Tuning a minibinder against a rubrerythrin-domain protein

The target is the rubrerythrin diiron-binding domain-containing protein from Chloroflexi bacterium RBG_16_50_9.

Target sequence: MGSNIKALATELDAIQTAMDMENKTYDFYKGQGGNATYDAERGFYETLAAEEREHHLVLLDYYEYLKDPAGWFVRKEHPSLDGG

Starting binder: MTREERLKRIIFEEILRMFIMYLIELLKSGEDWEEFFELYKEAKENGDFNPDKFRELVERRRR

The predicted pose of the binder on its target:
Amino acid sequence: MGSNIKALATELDAIQTAMDMENKTYDFYKGQGGNATYDAERGFYETLAAEEREHHLVLLDYYEYLKDPAGWFVRKEHPSLDGG
Amino acid sequence: MTREERLKRIIFEEILRMFIMYLIELLKSGEDWEEFFELYKEAKENGDFNPDKFRELVERRRR
């Protein structure tokens, strides 16, 4: 039971590191796209930049859950949800 | 899709990107980039990481 706290802290650190890297690589991909010679080259880098943003949001959601599962569930419950 | 499955997909996509960023220095024409970009989109959409297809493209277009 106590060892789960150490494992959680390590996992949170890894997630935080990944999110930091994705923020930095987002700017890099945008720059590479702006300097691209070929249209497909630019499209590739723009796609990578968009994917980094999406991955960051997914990781942030998981990070928030690991830190505070009860609060996370409250924030995700929406009274106006269609199929609820 | 579970949260864990989403994380596994992100990790595969990160590994795929690290690999293909290593290969892009070998692309020499707009046509190479067009084929490369299509292969990337297919791999991402299918979740199918096959580095040999990317390497084969680069080597085939080398001439």

Nothing here is measured; every structure and every effect on binding is a computed prediction.

1. Q: Binder Arg6 rests on target Val58, and binder Phe37 on target Gly43, Phe44 and Thr47. What do Arg6→Lys and Phe37→His do to affinity? A: Predicted affinity holds about steady, so the starting design stays. Both new residues keep those contacts, and His37 adds a hydrogen bond to target Thr47. Trading charge for charge and ring for ring probably disturbs little.

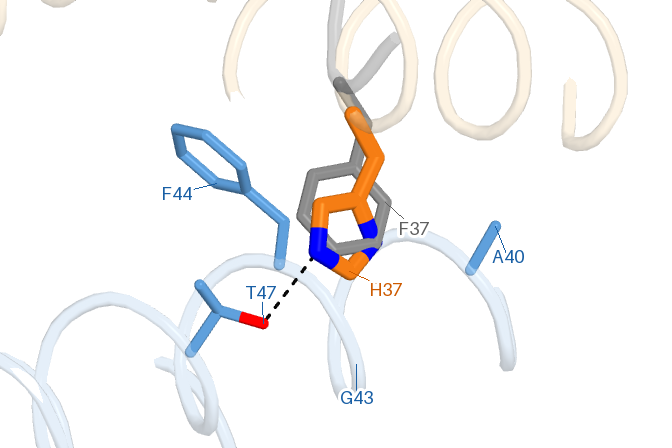
Phe37→His near target Gly43, Phe44 and Thr47, with the old side chain gray, the new one orange and target residues blue. Only one of the repeated predictions is pictured each time, with dashes for its possible hydrogen bonds; the text follows the consensus of the predictions, so the two can differ.

2. Q: Binder Leu7 lies against target Tyr62. Does Leu7→Pro, together with Phe37→His again, damage binding? A: It does; predicted binding suffers badly, and no reliable complex emerges. Since His37 is tolerated in candidate 1, the likelier cause is proline disrupting the binder's first helix.

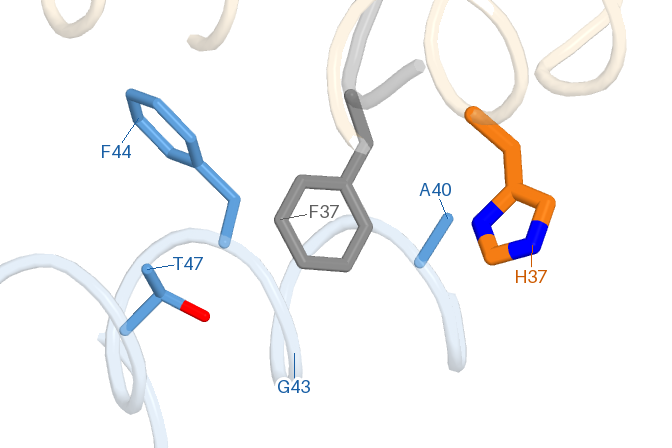
Phe37→His overlaid on the earlier pose, near target Phe44 and Thr47.

3. Q: Binder Arg3 touches target Tyr62 and Tyr65, and binder Arg6 touches target Val58. If we introduce Arg3→Leu and Arg6→Lys, should the binder improve? A: Yes, improvement is expected, and this becomes the best design so far. Leu3 keeps only target Tyr62, and Lys6 keeps target Val58. Binder Leu7 now also reaches that valine, and binder Glu14 hydrogen-bonds to target His55. Leucine may suit the tyrosine ring, though neither replacement is tested alone.

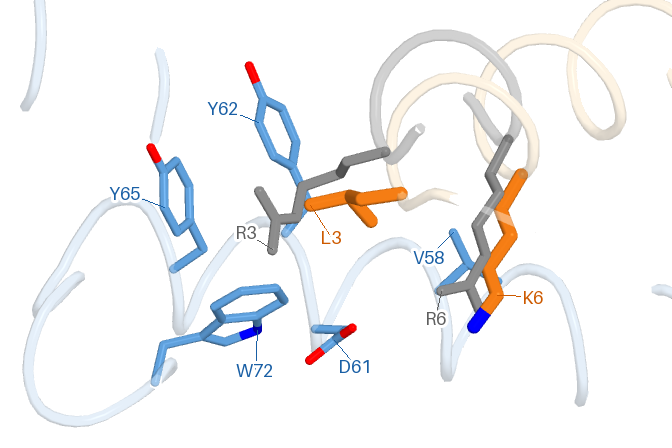
Arg3→Leu and Arg6→Lys beside target Val58, Tyr62 and Tyr65.

4. Q: Binder Leu3 meets target Tyr62, while binder Tyr40 covers target Phe44, Leu48 and Glu51, hydrogen-bonding to the last. Does a candidate with Leu3→Gln and Tyr40→Met lose affinity? A: Yes, much of the predicted affinity is lost, and the binder's placement becomes uncertain. Methionine lacks tyrosine's ring and hydroxyl, and glutamine is more polar than leucine; either could matter.

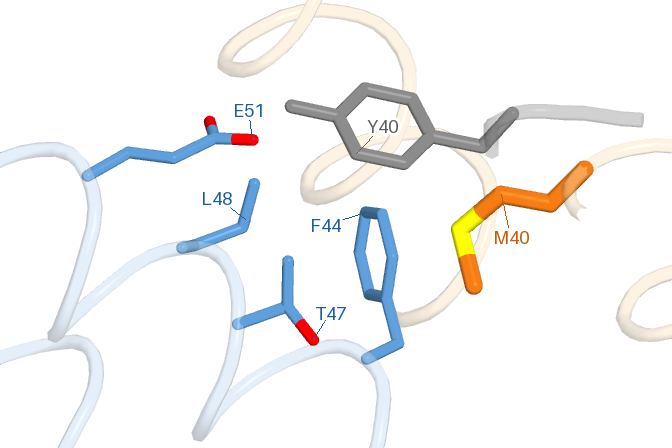
Tyr40→Met overlaid on the earlier pose, near target Phe44, Leu48 and Glu51.

5. Q: Binder Ile20 and Tyr40 both lean on target Phe44. Are Ile20→Phe and Tyr40→Glu bad news for binding? A: Yes, modelled binding falls sharply, with no dependable pose. Glutamate would put a negative charge near target Glu51, and the larger phenylalanine may crowd the interface.

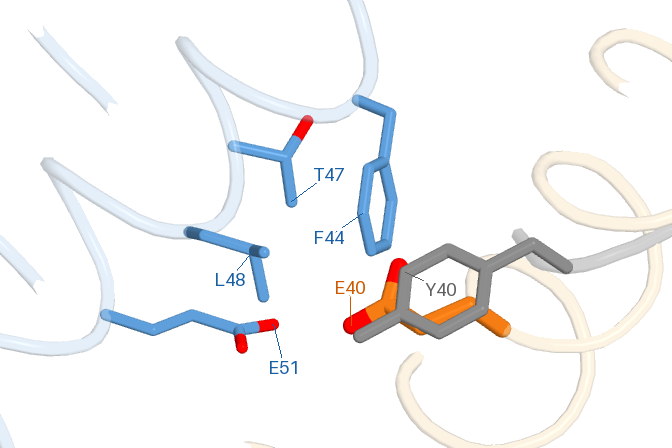
Tyr40→Glu with target Phe44, Leu48 and Glu51.

6. Q: Binder Ile10 sits on target His55 and Val58, and binder Lys44 forms a salt bridge with target Glu51. Is Ile10→Thr with Lys44→Asn an improvement or a regression over the best design so far? A: A large predicted regression, without a convincing complex. Threonine offers less nonpolar surface and neutral asparagine cannot form a salt bridge, so both may contribute.

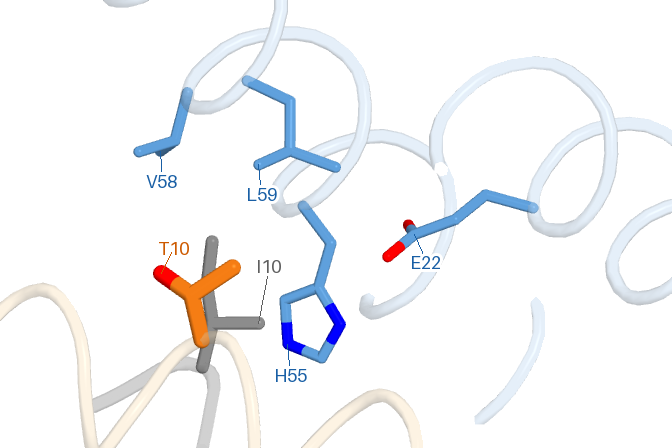
Ile10→Thr overlaid on the earlier pose, near target His55, Val58 and Leu59.

7. Q: Binder Ile24 only grazes target Phe44 and Tyr45, while binder Lys44 pairs with target Glu51. What do Ile24→Leu and Lys44→Phe do to affinity? A: They greatly lower predicted affinity, leaving the pose unresolved. Candidate 6 removes the same salt bridge, which suggests that it matters, although a second replacement clouds each case.

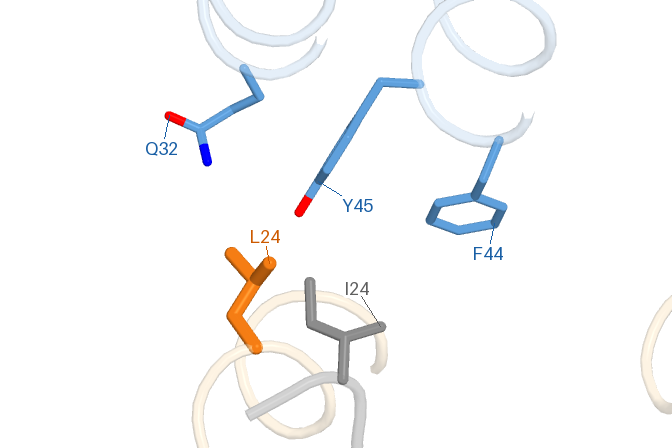
Ile24→Leu overlaid on the earlier pose, near target Gln32, Phe44 and Tyr45.

8. Q: Binder Phe36 touches target Phe44, and binder Phe37 spans target Ala40, Gly43, Phe44 and Thr47. Do Phe36→Leu and Phe37→Glu damage binding? A: They do; predicted binding suffers. Both new residues still reach target Phe44, and Glu37 hydrogen-bonds to target Thr47, but the rest of position 37's packing is gone. A flat ring, as in phenylalanine or histidine, may cover this patch better, though the smaller Leu36 could share the blame.

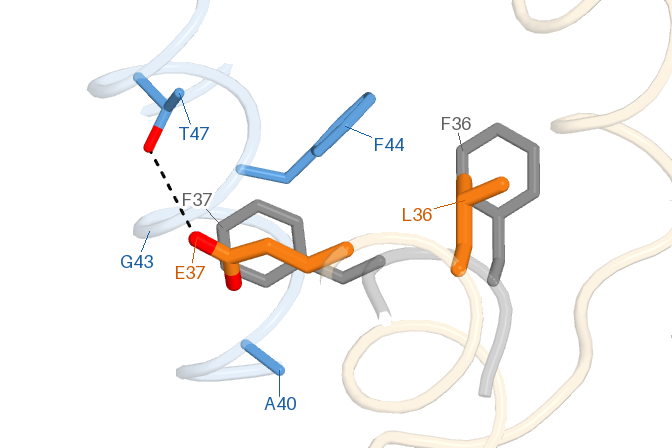
Phe36→Leu and Phe37→Glu beside target Ala40, Gly43, Phe44 and Thr47.

9. Q: Binder Ile10 contacts target His55 and Val58; binder Arg17 lies along target Leu48 and forms salt bridges with target Glu51 and Glu52. If we introduce Ile10→Met and Arg17→Pro, should the binder improve? A: No, a steep decline is expected, and no trustworthy pose appears. Proline removes the charge and probably distorts the helix, while methionine's share is unknown.

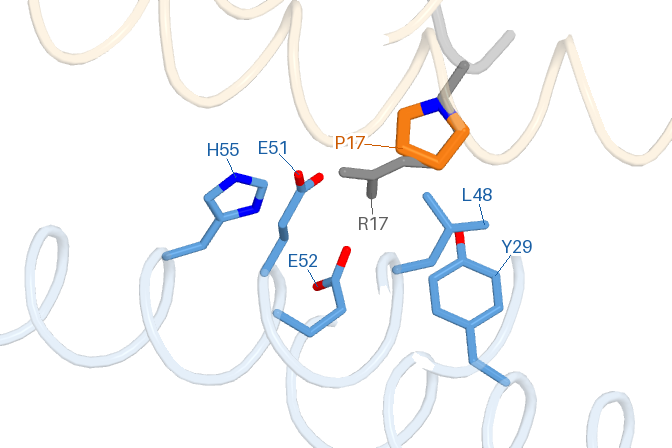
Arg17→Pro with target Leu48, Glu51 and Glu52.

10. Q: Binder Glu13 hydrogen-bonds to target His55 but sits near the like-charged target Glu51, one of binder Arg17's two acidic partners. Does a candidate with Glu13→Ile and Arg17→Glu lose affinity? A: Yes, the predicted loss is large. Ile13 still touches target His55 and Glu17 target Leu48, but binder Lys6 and Ile20 lose their packing. Glu17 now faces target Glu51 and Glu52, so attraction likely turns into repulsion.

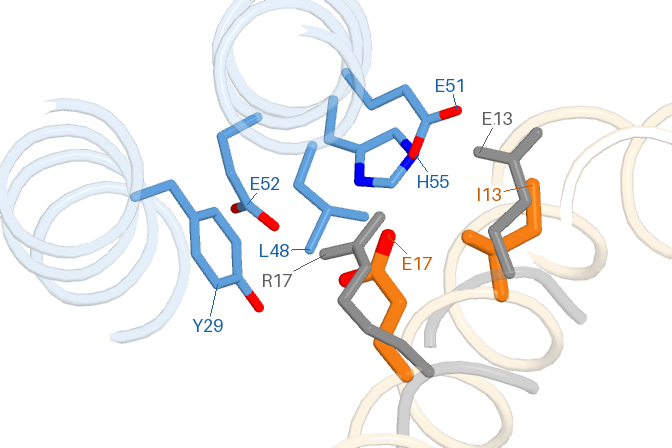
Glu13→Ile and Arg17→Glu beside target Leu48, Glu51, Glu52 and His55.

11. Q: Binder Leu3 touches target Tyr62, and binder Trp33 spreads over target Tyr38, Ala40, Glu41 and Phe44. Are Leu3→Val and Trp33→Gly bad news for binding? A: Yes, computed binding drops heavily, and the binder finds no clear position. Glycine leaves nothing in place of the broad indole ring and favors helices poorly, making it the stronger suspect.

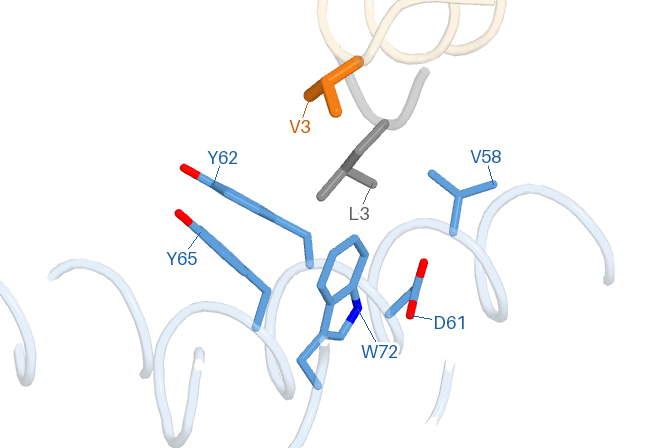
Leu3→Val overlaid on the earlier pose, near target Tyr62 and Tyr65.

12. Q: At those same two contact sites, is Leu3→Met with Trp33→His an improvement or a regression? A: A large regression is predicted, again without a reliable complex. Histidine's ring may be too small and polar to stand in for tryptophan, but an effect of Met3 cannot be excluded.

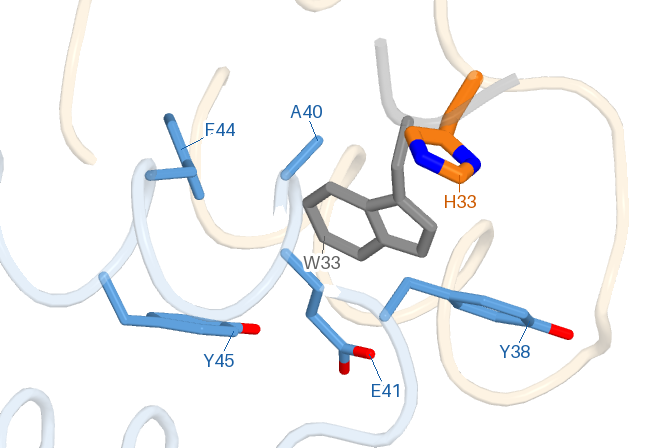
Trp33→His overlaid on the earlier pose, near target Tyr38, Ala40, Glu41 and Phe44.

13. Q: Binder Glu13 touches and hydrogen-bonds to target His55, and binder Glu34 rests on target Ala40. What do Glu13→Thr and Glu34→Val do to affinity? A: They lower predicted affinity severely, and no credible pose remains. Valine's branching close to the backbone may unsettle the binder's second helix, but the contacts do not reveal the cause.

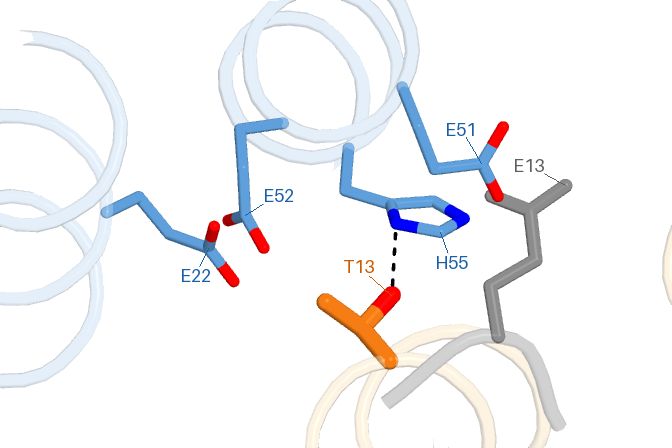
Glu13→Thr with target Glu22, Glu51, Glu52 and His55.

14. Q: Binder Lys6 lies on target Val58, and binder Arg17 bridges target Glu51 and Glu52. Do Lys6→Glu and Arg17→Trp damage binding? A: They do; modelled binding is far weaker and the arrangement uncertain. Both replacements remove positive charge from a binder facing an acidic site, and bulky tryptophan may also fit poorly.

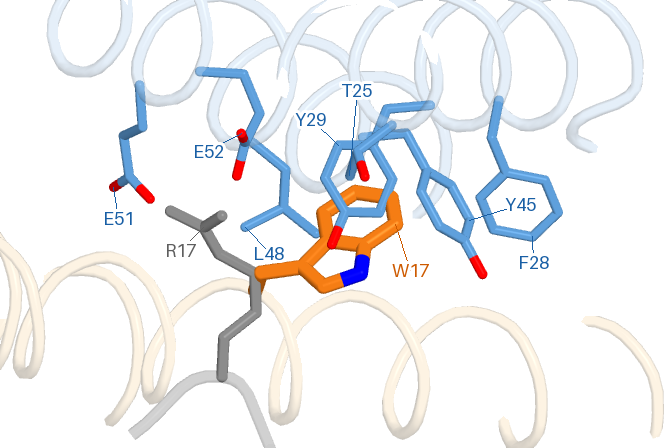
Arg17→Trp with target Tyr29, Leu48, Glu51 and Glu52.

15. Q: Binder Glu13 sits by target His55 and Glu51, while binder Gly30 just brushes target Tyr38. If we introduce Glu13→Thr and Gly30→Asn, should the binder improve? A: Yes, a large improvement is expected, and both replacements join the best design so far. Asn30 settles against target Tyr38 and hydrogen-bonds to the backbone of target Asp39 and Ala40. Thr13 still touches target His55, shedding both the hydrogen bond and the charge conflict. Binder Met21 gains target Leu48, while binder Glu14 loses its hydrogen bond and binder Ile20 its packing. The new backbone bonds and reduced repulsion may both help, but candidate 13 shows that Thr13 does not guarantee a gain.

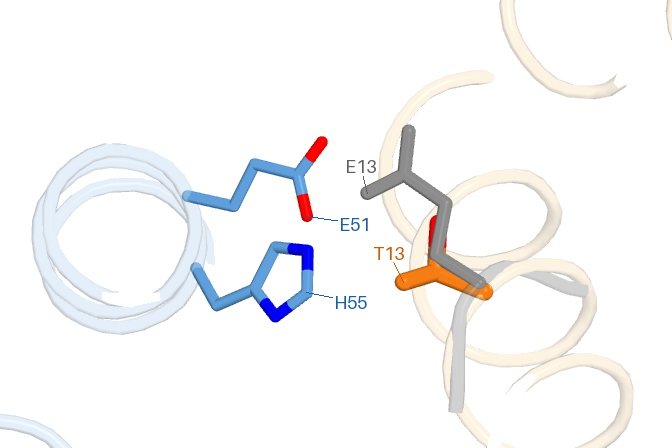
Glu13→Thr beside target Glu51 and His55.

16. Q: Binder Ile10 now contacts target His55, Val58 and Leu59, and binder Met21 contacts target Phe44 and Leu48. Does a candidate with Ile10→Val and Met21→Gln lose affinity? A: Yes, predicted affinity falls. Val10 no longer reaches target Leu59, and Gln21 makes no lasting contact. Binder Glu14 and Ile20 recover their lost interactions, and binder Arg17 hydrogen-bonds to the backbone of target Leu48, but these gains apparently fail to offset the missing nonpolar contacts.

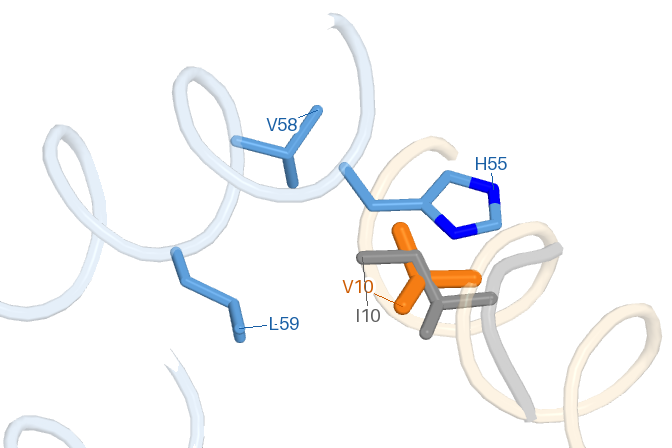
Ile10→Val beside target His55, Val58 and Leu59.

The best design overall is candidate 15, which carries Arg3→Leu, Arg6→Lys, Glu13→Thr and Gly30→Asn and is predicted to bind far better than the start.

Final binder: MTLEEKLKRIIFTEILRMFIMYLIELLKSNEDWEEFFELYKEAKENGDFNPDKFRELVERRRR

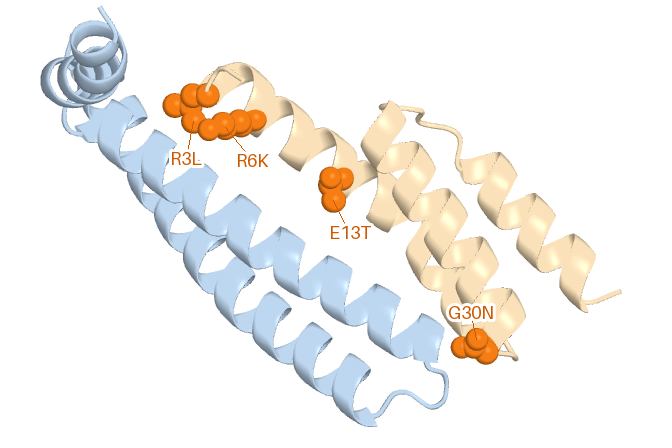
The final complex, with the target pale blue, the binder pale orange and side chains that differ from the start as orange spheres.

Because replacements come in pairs, preferences at single positions are inferences. On the binder's first helix, the predictions favor nonpolar Leu3, Leu7 and Ile10 along the target's His55, Val58, Leu59 and Tyr62, with Met21 over target Phe44 and Leu48. Near target Glu51 and Glu52, they favor positive charge from binder Arg17 and Lys44, and they accept a small neutral residue at binder position 13.

On the second helix, they favor aromatic Trp33, Phe36, Phe37 and Tyr40 around target Phe44, plus a polar Asn30 that can reach the backbone of target Asp39 and Ala40. They disfavor proline in the first helix, acids at binder positions 17, 37 and 40, and trimming the large side chains that cover the target's nonpolar surface.